The target was a DUF6455 domain-containing protein from Rhodobacterales.

Target sequence: MQPLGDPLYHLRLMARMGQTAGTDLTGAFAAGKISHEDWAAMITRCRGCAVPDQCEAFLAAHERAEAPMPGCRNADALLELKGRA

Starting minibinder sequence: SRRAEYRRFLKTNGPADILLFPAGFNALVDEGKLGPEDFGDNPDEQFDDFVDFLRDGRDYIAEELKDPKLAKQVDRAIRRVRRTFARVRAALA

The two are predicted to dock like this:
Amino acid sequence: MQPLGDPLYHLRLMARMGQTAGTDLTGAFAAGKISHEDWAAMITRCRGCAVPDQCEAFLAAHERAEAPMPGCRNADALLELKGRA
Amino acid sequence: SRRAEYRRFLKTNGPADILLFPAGFNALVDEGKLGPEDFGDNPDEQFDDFVDFLRDGRDYIAEELKDPKLAKQVDRAIRRVRRTFARVRAALA
């Protein structure tokens, strides 16, 4: 079990995936493009992902990518934020 | 060490991306996705570990990256998550 670590683990995966896929999450927050509700929903979807090991492998293999990992539950959200920036 | 953890984080992310973590903590609590039942037998230790990461990152930002403005932003974020955690802690009583 990773008590407070599980949400933080998935937050770290989200931050890495955003950077790799070219979605500036921090900038989107500063611009008011991500509400608390949106961010909580994204993290919750990531925490429900059945394949975090594949996510880590994807991030280790790609310093940059045009899109999030196929099968990432937040791929649509990340692409939408990238298009709005 | 939490400083080493932040240095590893910087290999893939910008310095300001640390702010995503306190924003995430607050959002999860505010939206009912993280509450008293999600903490184990030692909620204070778990929260203190989170704050240690933020604080060591803040200190690295101020001392090594020479960015006192961002360090101040992280410091404000630490104060806010402490207030949020106080609400969670009160619900455990």

All structures and binding effects described here were computed, not measured.

Round 1. T12R/Q46H was predicted to make the binder a tighter one than the starting design. In binder helix 1, T12 had only grazed target R16 and Q19. The longer arginine hydrogen-bonded to target T20 and to the backbone of target L59 and H62, although it sat near the like charge of target R16. In helix 3, H46 still lay against target L4 but lost the glutamine's hydrogen bond to that residue's backbone. The arginine's new bonds may have outweighed these costs, though neither mutation was tested alone. Both were carried forward.

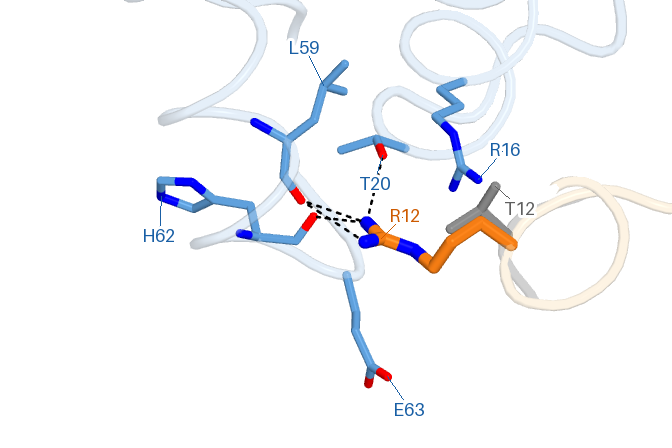
T12R with target R16, T20, L59 and H62, showing the old side chain in gray, the new one in orange and target residues in blue. The close-ups each come from a single predicted structure, whose polar contacts are dashed; only those that persist from model to model count as bonds in the text.

Round 2. The K11E/L28M variant was predicted to bind less strongly than the best design so far. Binder position 11, in helix 1, made no lasting target contact with either charge. In helix 2, M28 kept the leucine's contacts with target A40 and I43 and also reached target R47. Elsewhere, binder A27 left target A40, while binder F9 gained target R16. These mixed changes did not clearly explain the loss, and the pair was dropped.

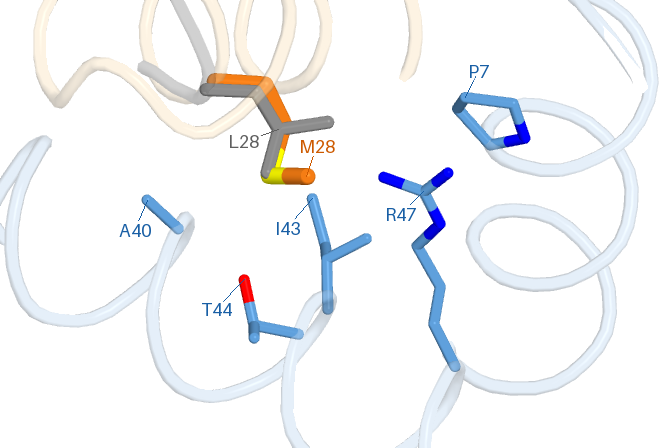
L28M with target P7, A40, I43, T44 and R47.

Round 3. Next came K33R/G40P, which was predicted to hurt binding. Binder K33, in a loop, had hydrogen-bonded through its backbone to target R47, whereas R33 bonded to target T44. Binder loop position 40 had no stable contact before or after, though proline restricts the backbone and might have acted indirectly. The salt bridge from binder E5 to target R12 disappeared, as did the bond from binder R12 to target T20. Neither mutation was kept.

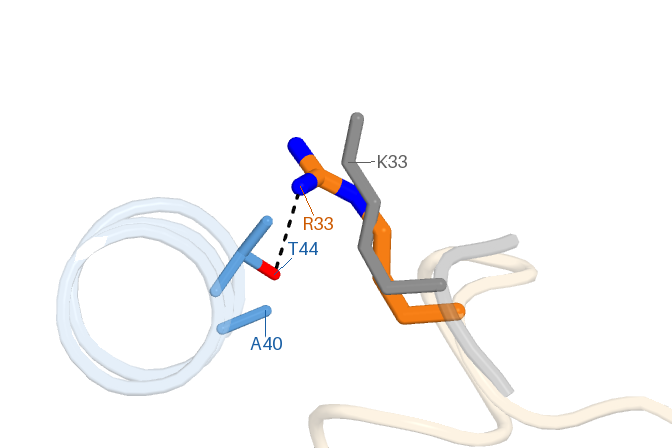
K33R with target A40 and T44.

Round 4. Y6M/N13G left the binder's predicted hold on the target about as it was. Binder position 6, in helix 1, made no steady contact in either form. In the following loop, N13 had rested against target A15 and hydrogen-bonded to its backbone, while glycine only brushed target Q19. The pose shifted, and binder F9 picked up target R16 and Q19 as binder R12 lost its bonds to target T20 and L59. Gains and losses may have cancelled, and the round 1 design stayed.

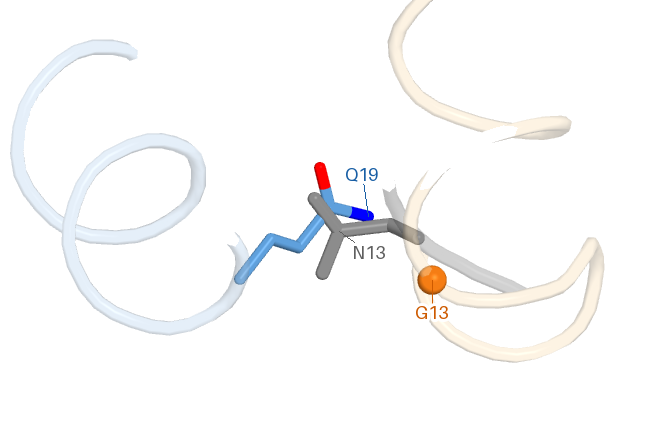
N13G near target Q19, with the old binder laid onto the new pose.

Round 5. In terms of predicted binding, N13P/L28Y was a large step backward. Proline in the binder loop touched target A15 and Q19 but could not donate the asparagine's hydrogen bond. In helix 2, Y28 retained target A40 and I43 and added hydrogen bonds to target T44 and R47. However, binder L20 lost its backbone bond to target W39, and binder A27 lost target A40. The bulky ring or the stiffer loop may have unseated helix 2, so the pair was discarded despite its new bonds.

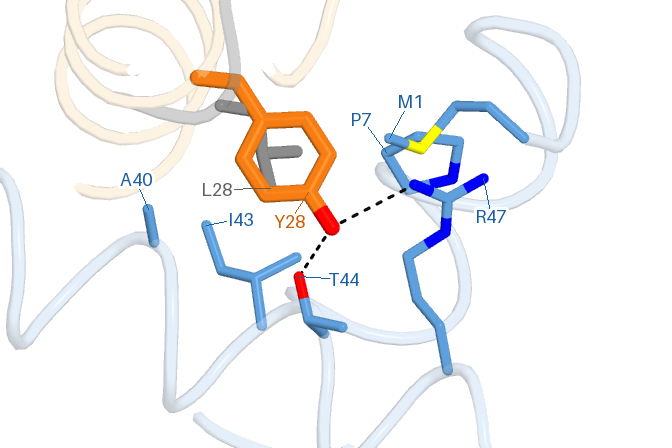
L28Y with target P7, A40, I43, T44 and R47.

Round 6. With K69A/A93Q, affinity for the target was expected to stay put. Binder position 69 lay in helix 4 and position 93 at the end of the chain. Neither engaged the target before or after, which fitted the lack of effect. The mutations were not retained.

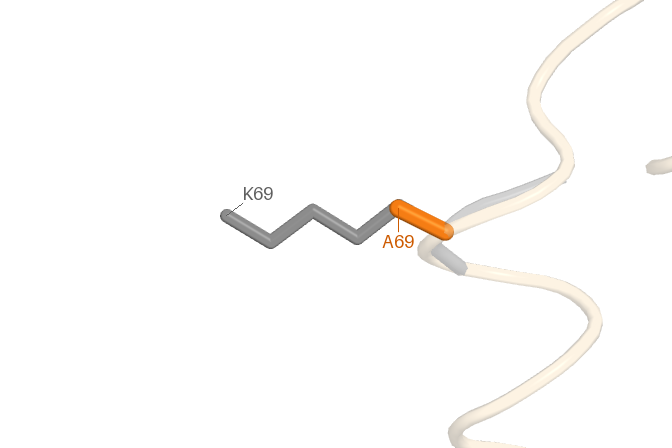
K69A, with no target residue close enough to be drawn.

Round 7. R2D/I18V was predicted to give a tighter binder than the best design so far. In binder helix 1, R2 had found no steady partner, whereas D2 formed a salt bridge and a backbone hydrogen bond with target R12. Position 18, in helix 2, stayed out of the interface. The pose shifted, giving binder E5 a salt bridge to target R16 and bringing binder F9 against the same residue. Binder R12 moved away from the like charge of target R16, but gave up its bonds to target L59 and H62. An acidic side chain plausibly suited these target arginines better than a basic one, although a contribution from I18V could not be excluded. Both mutations were carried forward.

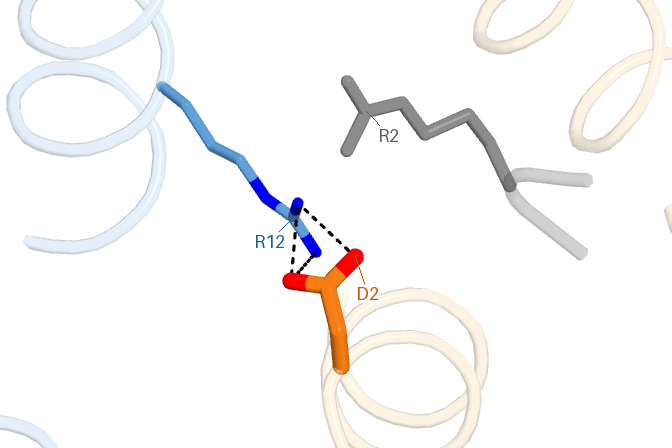
R2D with target R12, the old binder being laid onto the new pose.

Round 8. The N13G/K33R variant was expected to bind less strongly than the new best design so far. Binder N13 had by now settled against target Q19 and hydrogen-bonded to target R64. Glycine kept only a faint touch on Q19. In the other mutated loop, R33 preserved the backbone bond to target R47 and added contact with target T44. The salt bridges from binder D2 to target R12 and from binder E5 to target R16 were lost. N13 may have mattered more in this pose than in round 4, though its partner mutation also differed. The pair was dropped.

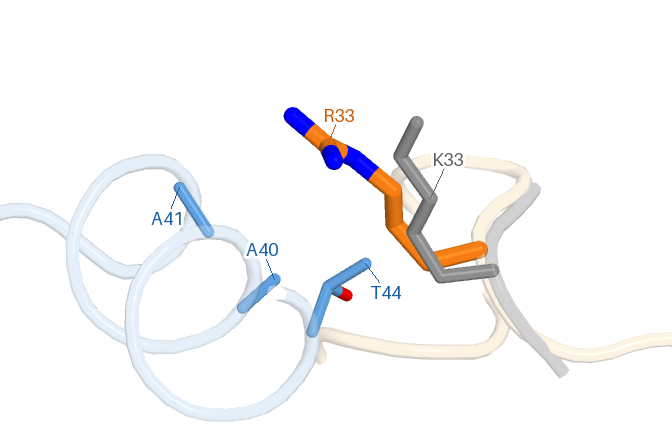
K33R with target A40, A41 and T44.

Round 9. F21L/L92A came next, and it was predicted to hurt binding badly. In binder helix 2, the F21 ring had spanned target L11, R12 and A15, and the smaller leucine no longer reached A15. Position 92, in helix 4, had no lasting target contact either way. Binder D2 and E5 again lost their bridges to target R12 and R16, respectively. Poorer filling of the ring's site seemed the likelier cause, but L92A could have affected the binder's own fold. Neither was kept.

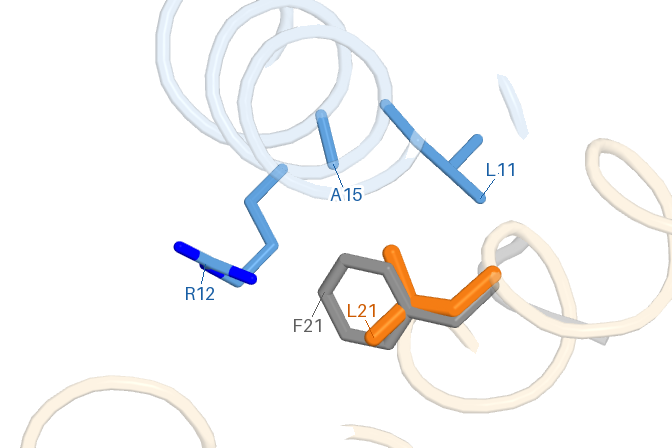
F21L with target L11, R12 and A15.

Round 10. D2H/K33R left the modelled hold on the target far looser. Histidine in binder helix 1 hardly met target R12, forfeiting the aspartate's salt bridge and backbone bond. Loop residue R33 kept the bond to target R47 and lay against target A41 and T44. Binder E5 also parted from target R16, and binder N13 lost its bond to target R64. The result supported the value of a negative charge at binder position 2 without isolating it, and the variant was set aside.

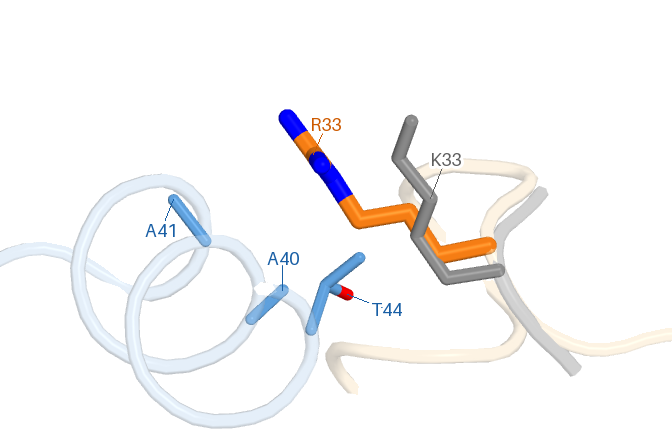
K33R beside target A40, A41 and T44.

Round 11. For computed binding, N13G/L28M was a step backward from the best design so far. Glycine again removed the binder loop's hydrogen bond to target R64 and most of its contact with target Q19. In helix 2, M28 added target P7 to the existing A40 and I43 contacts. Binder R12 no longer leaned on target R64, so the contacts lost around that residue may have outweighed the methionine's extra reach. The pair was not kept.

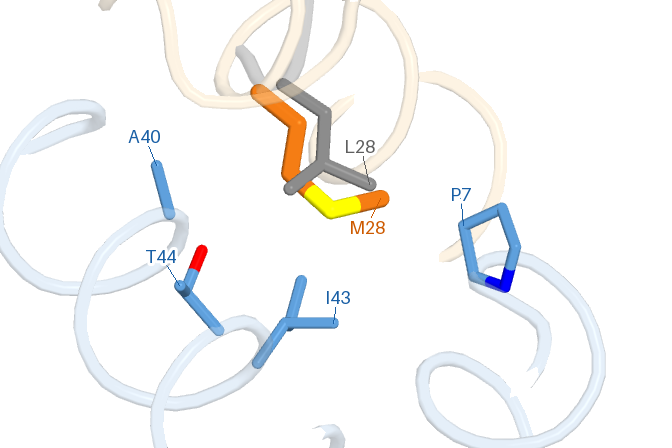
L28M with target P7, A40, I43 and T44.

Round 12. With F21D/L34E, affinity was predicted to fall sharply. Binder F21 had covered target L11, R12 and A15, and binder loop residue L34 had rested on target P7. The variant could not be placed reliably on the target, so its contacts were unknown. Both mutations put carboxylates where hydrophobic side chains had been, and burying such charges would presumably be costly, even near target R12. Both were discarded.

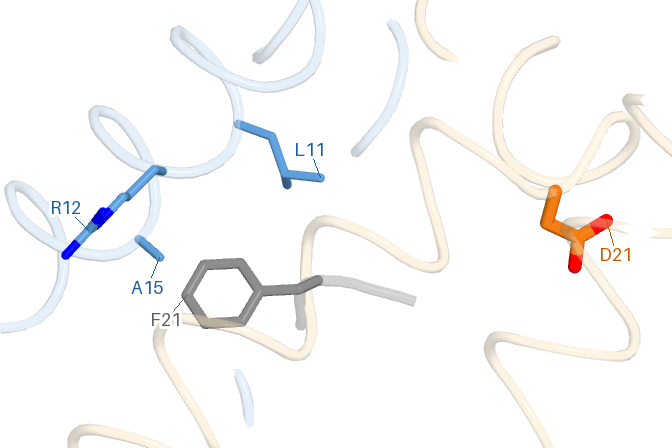
F21D with target L11, R12 and A15, the variant being laid onto the earlier design's pose.

Round 13. F21L/K33R was predicted to produce a much looser binder. Leucine in binder helix 2 once more touched target L11 and R12 but missed A15. Loop residue R33 spread over target A40, A41 and T44 and kept the bond to R47. Binder E5 lost target R16, and binder F9 lost its backbone bond to target Q19. A second large loss with a different partner strengthened the suspicion against F21L, and the pair was dropped.

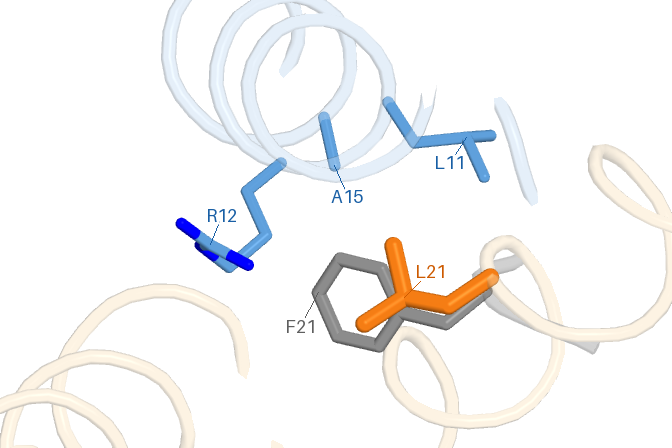
F21L beside target L11, R12 and A15.

Round 14. The A16R/L28M variant was expected to bind far less strongly. Both sites lay in binder helix 2. Position 16 only skimmed target T26 as either alanine or arginine, and M28 again touched target P7, A40 and I43. These local contacts did not explain so large a drop. The effect may have been indirect, since binder E5 lost its bridge to target R16 and binder N13 its bond to target R64. Neither mutation was retained.

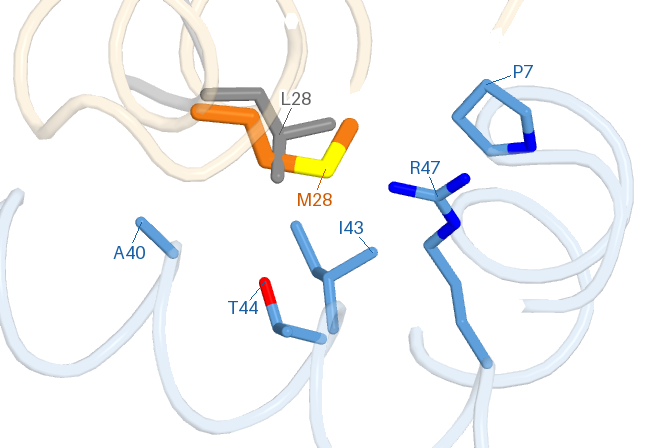
L28M among target P7, A40, I43, T44 and R47.

Round 15. Then came F21V/F25W, which greatly hurt predicted binding. In binder helix 2, the short V21 reached only target L11, giving up R12 and A15. One turn along, F25 had lightly touched target L8 and L11, and tryptophan sat more firmly on L8. Added bulk there apparently could not replace the ring at binder position 21. The pair was dropped.

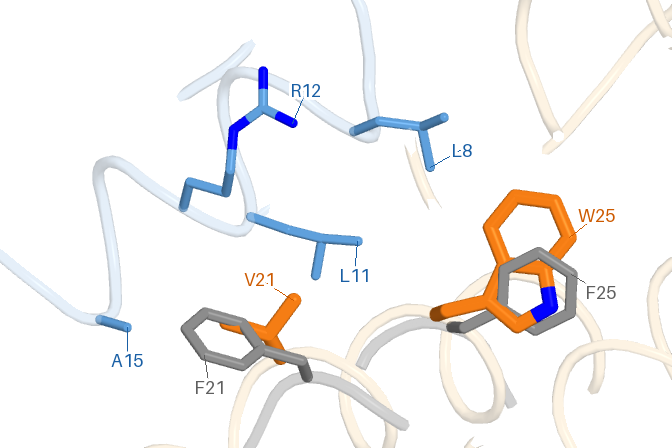
F21V and F25W with target L8, L11, R12 and A15.

Round 16. D17E/F21I left the binder's computed hold much looser. In binder helix 2, D17 had hydrogen-bonded to target Q19 and T26. The longer glutamate lost both bonds yet remained near the like charge of target D24. Binder I21 made only glancing contact with target L11, R12 and A15. Each mutation preserved charge or hydrophobicity, which suggested that shape mattered too, though their shares of the loss could not be separated. Neither was kept.

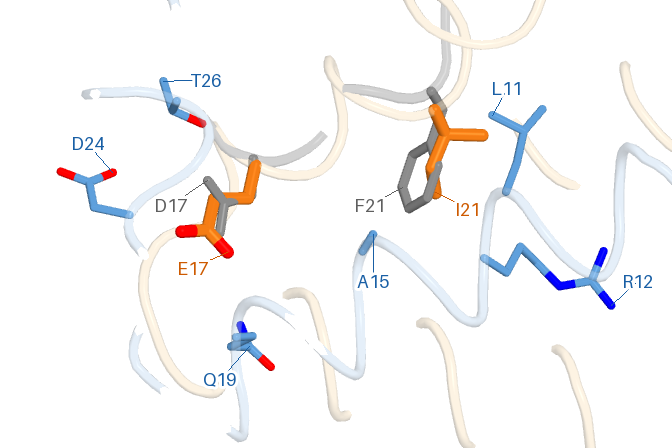
D17E and F21I with target L11, R12, A15, Q19, D24 and T26.

Round 17. In terms of predicted binding, L28M/K33R was neither a gain nor a loss. In binder helix 2, M28 added target P7 to A40 and I43. Loop residue R33 traded the backbone bond to target R47 for contact with target A40, A41 and T44. No contacts were lost elsewhere. This tolerance hinted that earlier losses involving either mutation owed more to its partner or to the combination. The pair was not carried forward.

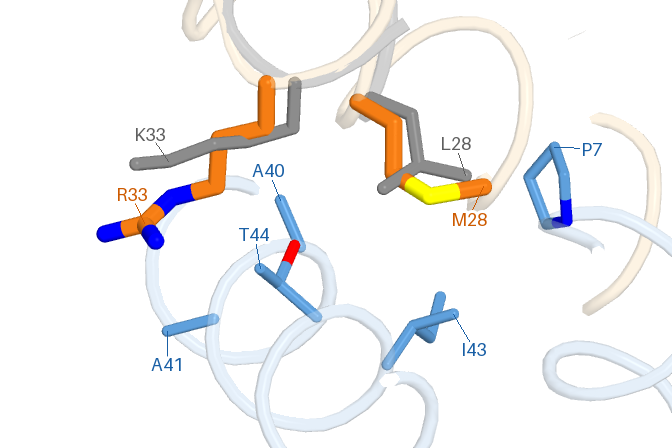
L28M and K33R with target P7, A40, A41, I43 and T44.

The best design overall came from round 7 and carried R2D/T12R/I18V/Q46H. It was predicted to bind far better than the starting design, with a confidently modelled interface.

Final sequence: SDRAEYRRFLKRNGPADVLLFPAGFNALVDEGKLGPEDFGDNPDEHFDDFVDFLRDGRDYIAEELKDPKLAKQVDRAIRRVRRTFARVRAALA

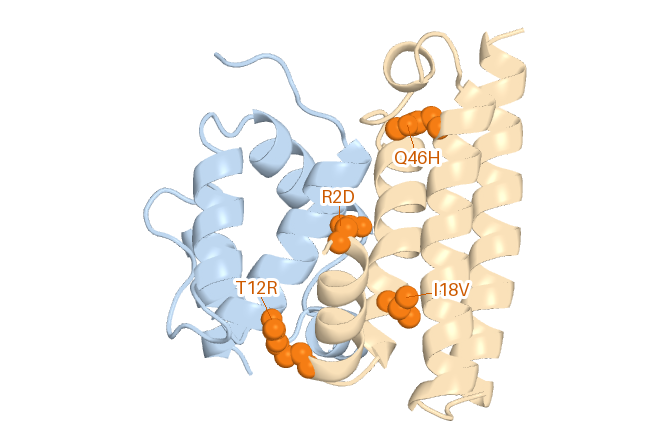
The whole final complex, with the target in pale blue, the binder in pale orange and the side chains that differ from the start as orange spheres.

The predictions favored a hydrophobic center on binder helix 2, with phenylalanine at position 21 across target L11, R12 and A15. Beside it, binder L20 lay against target A15, L25, F29 and W39, and binder L28 against target A40 and I43, where methionine also appeared tolerable. Binder L34 covered target P7, and binder H46 and F50 met target L8. Around this center, the favored design set acidic D2 and E5 against the target's R12 and R16 patch, and D38 against target R47. Binder R12 and N13 offered polar side chains to target Q19 and R64, and the short D17 bonded to target Q19 and T26.

The predictions disfavored every variant that replaced binder F21 with an aliphatic or acidic residue. They also disfavored pairs that removed D2 or N13 from the final design, lengthened D17, or introduced K11E, N13P, A16R, L28Y, L34E or G40P. Because mutations always came in pairs, these individual preferences remained inferences, best supported for the ring at position 21.